The target was acyl carrier protein from Bacillota.

Target sequence: MLAKLKEIIASIMKIDVSGITEASRLKEDLKADSLDKINMLMALEEAYDIEMDEDEALAFKTVGDVVEYLAKEL

Starting nanobody binder, numbered sequentially: QVQLVESGGGLVQAGGSLRLSCAASGSIAAYRIPGWYRQAPGKQRELVAAILSSGRIEYADSVKGRFTLSRDNAKNTVYLQMNSLKPEDTAVYYCNVYGRRQYWGQGTQVTVSS

A model of the two together, with the target as the first chain:
């Protein structure tokens, strides 16, 4: 799960994802703004064939928050 | 199937304003995240502004305070008011809505001269 999420983050953010952990902070560590989170939401919905709550996605703070959300939805 | 048609692009001097329009062939309310992207020469397409399902509007940091996204559901139209334009805003601007996938317009060129 984390490995696939890292690939999605790499495609959207164009950053080196090798050091990303579940503790990594989306804004502070990855520099993701709200639009980056919206792009990530769309990419995740397509990759996993799910529908995500937009407000919950914008509230994600860490990579672990995303992993936890996906674990509940899948 | 939705069709999107952008208009309002053109050439403007720095500091000027333009208003982009995006007319949809069907109900925009049936789609999520209506908004605008732009692609400058040699750069990747980037999301500029979008309306969330809650009605909340999000902007890229580079355009906050200068651009205003709005929607007129009665006309099935999305607008992007661009003020205080800079040469860096030069790009092809694309209207977008999201269903099970993203749907794109043909793009409209915005050129800001110094």

All structures and effects on binding were predicted by a model, not measured.

## Candidate 1

The binder received lysine in place of Arg100, a CDR3 residue that grazed target Glu46. The variant was predicted to bind about as well as the starting design, which remained the reference (the best design so far). Lysine kept both the positive charge and the marginal contact.

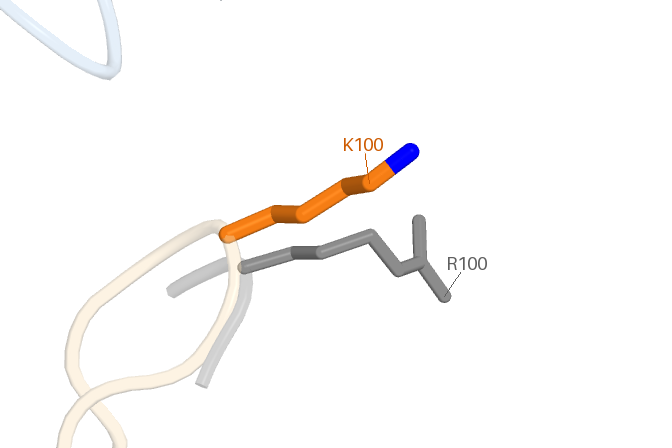
Lysine (orange) in place of Arg100 (gray), with no target residue (blue in other close-ups) near enough to be drawn. Each close-up shows one of several predicted models, with close polar atoms joined by dashes; the text goes by what most predictions agree on, which may be fewer bonds.

## Candidate 2

Lysine was put in place of Ile33 in CDR1, which lay against target Ile38, Met42 and Glu54. Predicted affinity fell sharply. The binder could no longer be placed reliably, perhaps because burying a charge beside hydrophobic residues is costly.

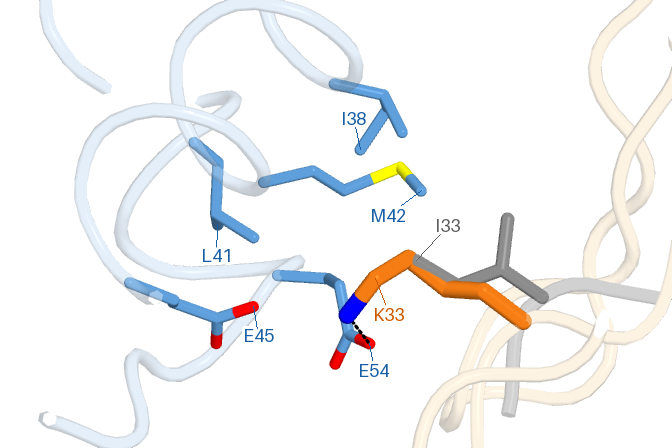
Lysine in place of Ile33, with target Ile38, Met42 and Glu54.

## Candidate 3

Aspartate was tried in place of Ser54 in CDR2, which brushed target Asp55. The modelled interface was less stable. The new carboxylate sat near that of Asp55, suggesting repulsion, and binder Arg32 lost its packing against target Glu54.

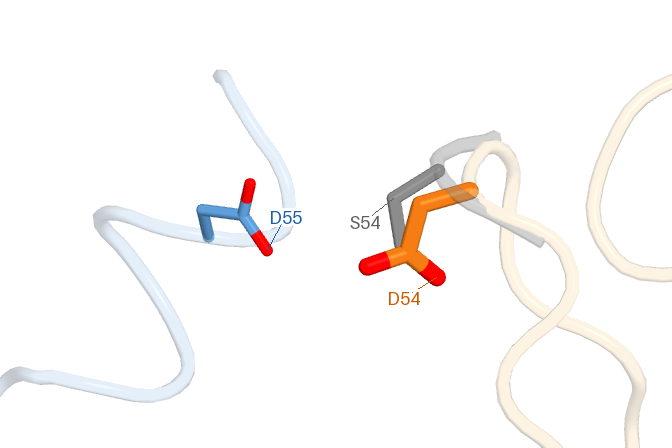
Aspartate in place of Ser54, with target Asp55.

## Candidate 4

This candidate carried lysine in place of Arg32, leucine in place of Tyr98 and valine in place of Gln102. Arg32 had formed salt bridges with target Glu45 and Glu54, packed against Glu54 and hydrogen-bonded to the Met52 backbone. Tyr98 and Gln102 had rested on target Met42, with Tyr98 also packing against and hydrogen-bonding to Glu45.

The predicted interface was worse than that of the reference. Lys32 lost Glu54, Leu98 kept its packing without the hydrogen bond, and Val102 scarcely reached the target. Shorter side chains may have been responsible, although no change was isolated.

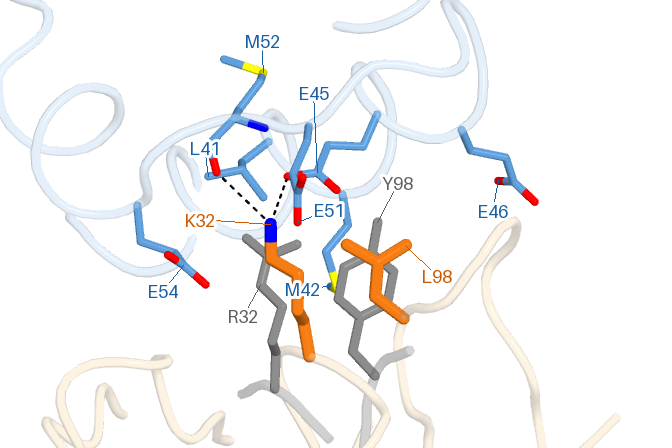
Lysine in place of Arg32 and leucine in place of Tyr98, with target Met42, Glu45, Met52 and Glu54.

## Candidate 5

Phenylalanine was put in place of both Glu58 and Tyr98, and lysine in place of Arg100. Glu58 had hydrogen-bonded to target Ser34, Tyr98 had engaged Met42 and Glu45, and Arg100 had skimmed Glu46. Binding was expected to be better, and this candidate became the reference.

Phe58 lay against target Ser34, Ile38 and Leu58, while Phe98 retained Met42 and Glu45 without a hydrogen bond. Lys100 stayed peripheral. Covering the hydrophobic Ile38 and Leu58 plausibly helped, but the gain belonged to the changes as a set.

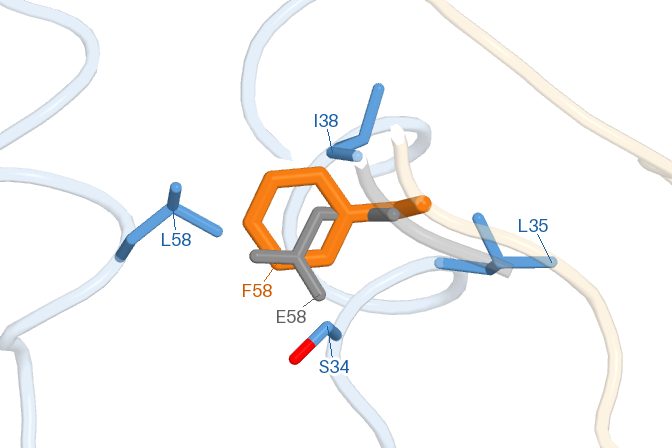
Phenylalanine in place of Glu58, with target Ser34, Ile38 and Leu58.

## Candidate 6

The changes were threonine in place of Ser54, aspartate in place of Tyr59 and serine in place of Arg101. The old residues had lightly touched target Glu54, Leu35 and Glu46, respectively. Relative to the reference, the predicted association weakened. The new contacts remained marginal, and binder Leu52 lost target Glu54. A more negative binder may have suited this acidic target less well.

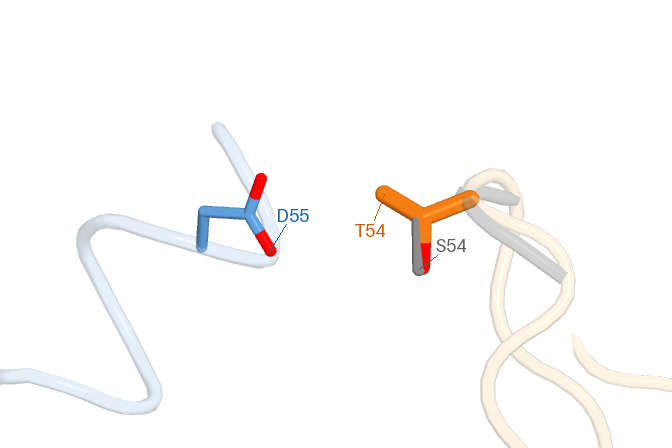
Threonine in place of Ser54, with target Asp55.

## Candidate 7

The binder received arginine in place of Ser53, glutamine in place of Phe58 and lysine in place of Phe98. Ser53 had hydrogen-bonded to target Glu54, Phe58 had covered Ser34, Ile38 and Leu58, and Phe98 had covered Met42 and Glu45.

The variant was predicted to bind far worse. Arg53 and Lys98 formed salt bridges with target Glu51 and Glu45, respectively, but neither Gln58 nor binder Leu52 packed against target Leu58. The new ion pairs apparently could not make up for two lost aromatic rings.

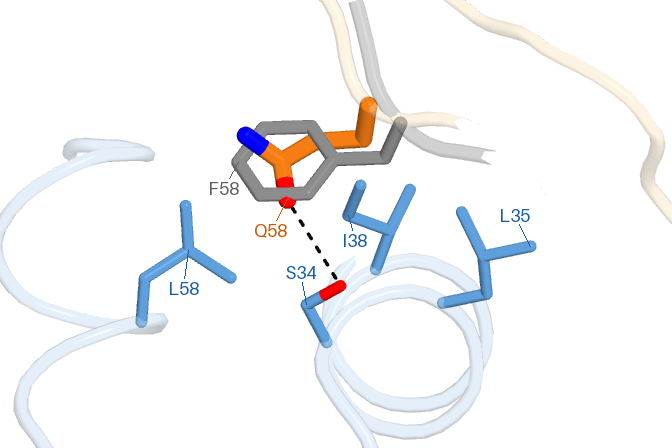
Glutamine in place of Phe58, with target Ser34, Ile38 and Leu58.

## Candidate 8

Threonine was tried in place of Asn96, a CDR3 residue without consistent target contact. Predicted affinity improved, and the change entered the reference. Thr96 had no consistent contact either, and binder Ile33 lost target Ile38, so the contacts did not explain the gain.

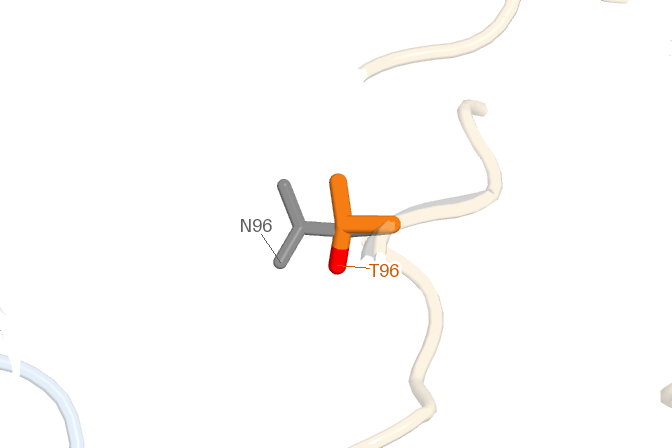
Threonine in place of Asn96, with no target residue near enough to be drawn.

## Candidate 9

This candidate had tryptophan in place of Tyr59, isoleucine in place of Phe98 and glycine in place of Lys100. Tyr59 had grazed target Leu35, Phe98 had lain on Met42 and Glu45, and Lys100 by now formed a salt bridge with Asp49.

The modelled interface was much less stable. Trp59 remained marginal, Ile98 kept only Met42, and Gly100 lost the salt bridge. The two CDR3 losses probably outweighed contacts gained elsewhere.

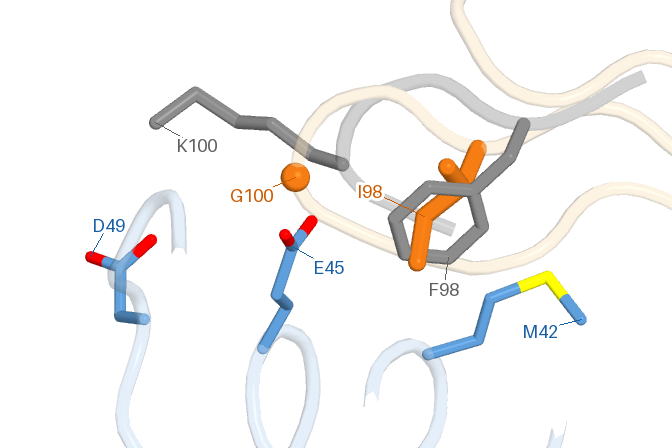
Isoleucine in place of Phe98 and glycine in place of Lys100, with target Met42, Glu45 and Asp49.

## Candidate 10

Arginine was put in place of both Ser53 and Gly99, and lysine in place of Arg56. Only Ser53 had consistently touched the target, through hydrogen bonds to Glu54. The predicted interface was better than that of the reference, and all three changes were carried forward.

Arg53 kept the backbone hydrogen bond and added a salt bridge with target Glu51, whereas Lys56 and Arg99 found no regular partner. The bridge and the added positive charge may both have helped.

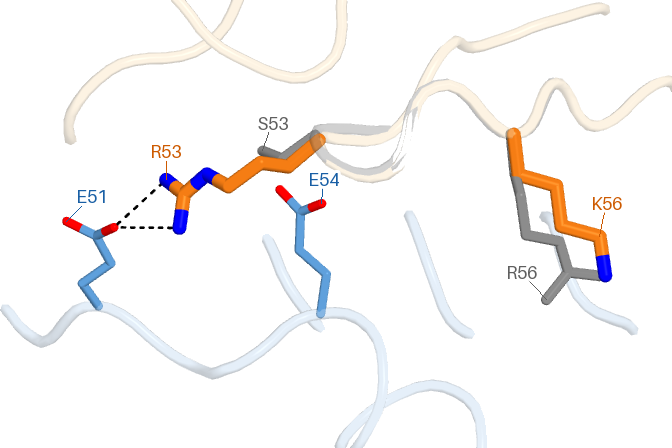
Arginine in place of Ser53 and lysine in place of Arg56, with target Glu51 and Glu54.

## Candidate 11

The only change was lysine in place of Phe98, which rested on target Met42 and Glu45. Binding was expected to be far poorer. Lys98 still touched both and formed a salt bridge with Glu45, but binder Gln102 lost Met42. The surface around this methionine seemed to prefer a broad ring even to a complementary charge.

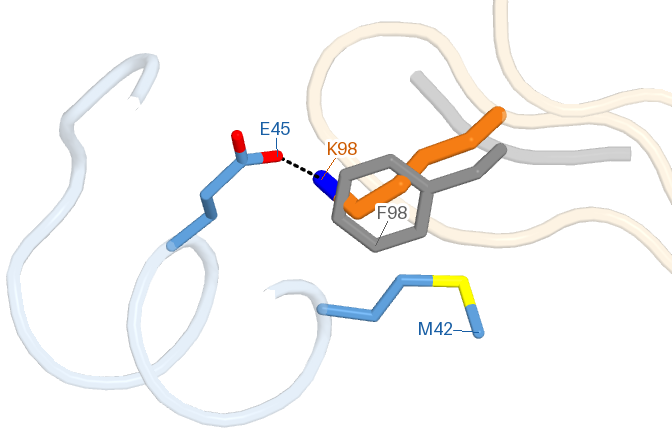
Lysine in place of Phe98, with target Met42 and Glu45.

## Candidate 12

Histidine was tried in place of Phe58, which covered target Ser34, Ile38 and Leu58. The predicted association was essentially unaltered, and the reference kept phenylalanine. His58 retained Ser34 and Ile38, and its new hydrogen bond to Ser34 may have offset the loss of Leu58.

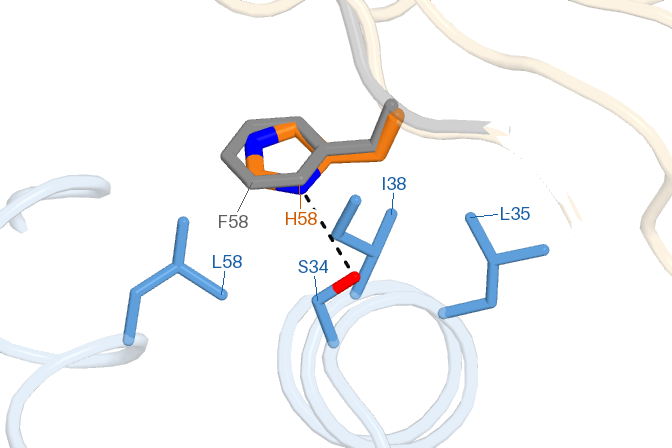
Histidine in place of Phe58, with target Ser34, Ile38 and Leu58.

## Candidate 13

The changes were histidine in place of Leu52, glutamine in place of Phe58 and asparagine in place of Gln102. Leu52 and Phe58 had shared target Ile38 and Leu58, and Gln102 had touched Met42. The variant was predicted to bind far worse. No reliable binding geometry emerged, possibly because two neighbors on the hydrophobic patch became polar at once.

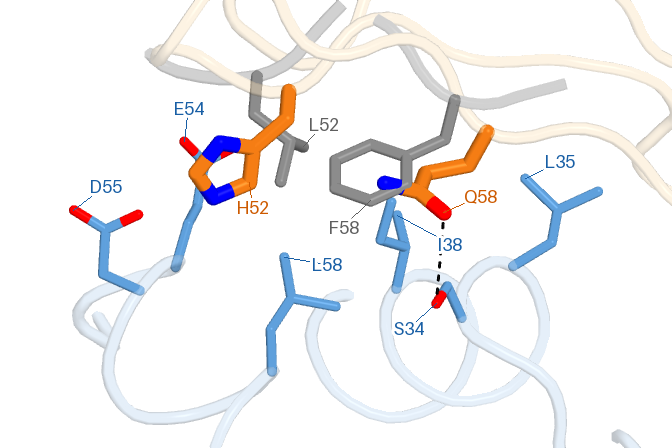
Histidine in place of Leu52 and glutamine in place of Phe58, with target Ser34, Ile38, Glu54 and Leu58.

## Candidate 14

The binder received histidine in place of Arg32, tyrosine in place of Ile33 and phenylalanine in place of Gln102. Arg32 had paired with target Glu45 and Glu54, while the other two had lain against Met42.

Predicted affinity was greatly reduced. Tyr33 and Phe102 kept Met42, and Tyr33 hydrogen-bonded to Glu45, but His32 made no lasting contact. Binder Tyr37, Leu47 and Leu52 also lost contacts. The missing Arg32 salt bridges, crowding by the larger rings, or both could account for the decline.

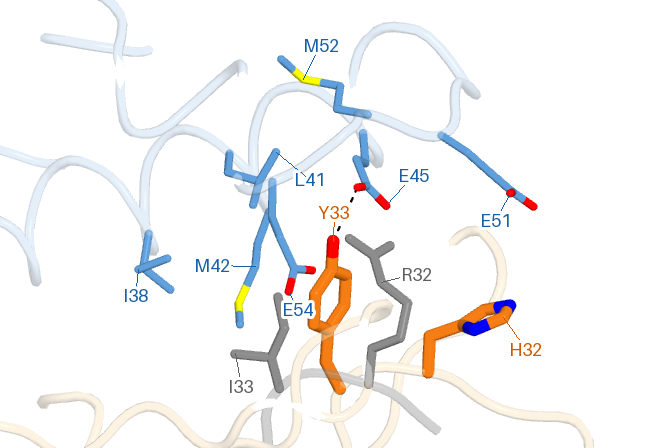
Histidine in place of Arg32 and tyrosine in place of Ile33, with target Met42, Glu45 and Glu54.

## Candidate 15

This candidate carried asparagine in place of Arg32, valine in place of Leu52 and aspartate in place of Tyr59. Arg32 had bridged target Glu45 and Glu54, Leu52 had contacted Ile38, Glu54 and Leu58, and Tyr59 had brushed Leu35.

The modelled interface was far less stable. Asn32 disengaged, Val52 fell short of Leu58, and Asp59 stayed marginal. Binder Arg53 gained a salt bridge with target Glu45, which apparently did not compensate for the lost reach and positive charge.

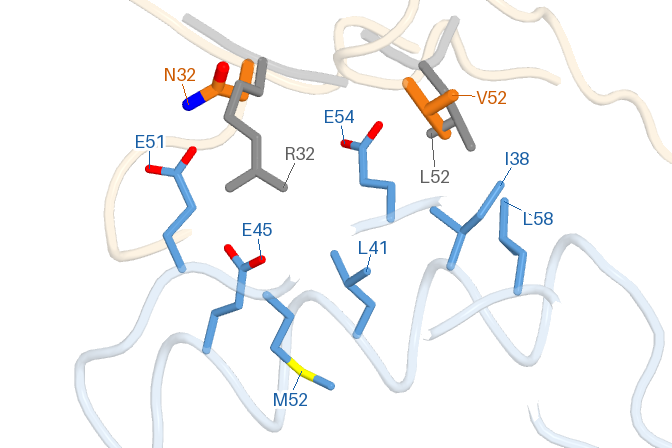
Asparagine in place of Arg32 and valine in place of Leu52, with target Ile38, Glu45, Glu54 and Leu58.

## Candidate 16

The changes were isoleucine in place of Leu52, leucine in place of Phe58 and asparagine in place of Tyr59. Leu52 and Phe58 had covered target Ile38 and Leu58, and Tyr59 had skimmed Leu35.

Relative to the reference, the predicted association weakened. The new leucine kept the ring's partners and added Leu35, and Asn59 remained peripheral, but Ile52 lost target Leu58. Binder Arg32 and Arg53 each lost a contact with target Glu54. Side-chain shape therefore seemed to matter as well as hydrophobicity.

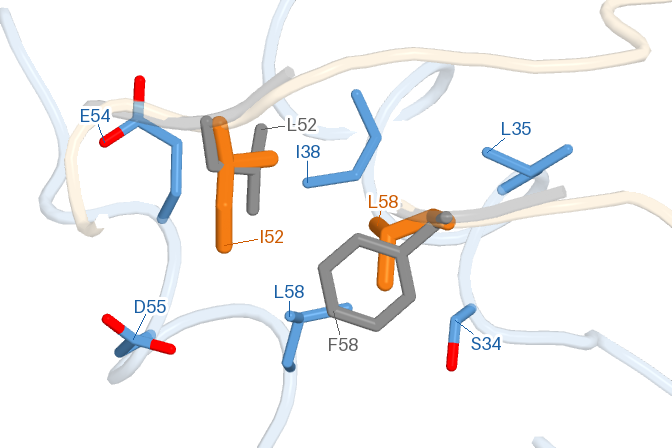
Isoleucine in place of Leu52 and leucine in place of Phe58, with target Leu35, Ile38, Glu54 and Leu58.

## Final design and target preferences

Candidate 10 was the best design and was predicted to bind far better than the starting nanobody. It differed from the start in carrying Arg53, Lys56, Phe58, Thr96, Phe98, Arg99 and Lys100.

Final sequence: QVQLVESGGGLVQAGGSLRLSCAASGSIAAYRIPGWYRQAPGKQRELVAAILRSGKIFYADSVKGRFTLSRDNAKNTVYLQMNSLKPEDTAVYYCTVFRKRQYWGQGTQVTVSS

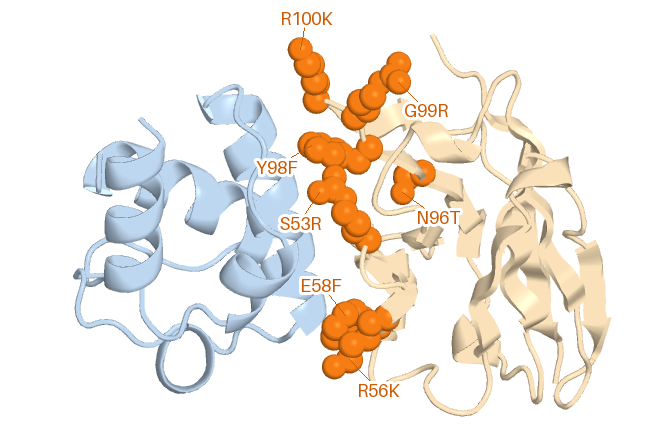
The final complex, with the target pale blue, the binder pale orange and the changed side chains as orange spheres.

The predictions favored nonpolar cover for the target's exposed helical surface. Binder Leu52 and Phe58 covered target Ile38 and Leu58, with histidine an acceptable alternative ring at binder position 58. Uncharged Ile33, Phe98 and Gln102 surrounded target Met42. From the framework, Leu47 lay on target Leu35, Ile38 and Asn39, Tyr37 hydrogen-bonded to Asn39, and Gln44 touched Lys14. At the acidic residues nearby, long positive side chains were favored: Arg32 for target Glu45 and Glu54, and Arg53 for Glu51. Binder Thr96 was also favored, for reasons the contacts did not reveal.

The clearest things to avoid, each predicted to weaken binding on its own, were lysine at binder position 33 or 98 and aspartate at binder position 54, beside target Asp55. Candidates that replaced binder Arg32 or Leu52 also fared worse, although always with other changes present. Overall, the predictions favored adding salt bridges only where the hydrophobic cover stayed intact.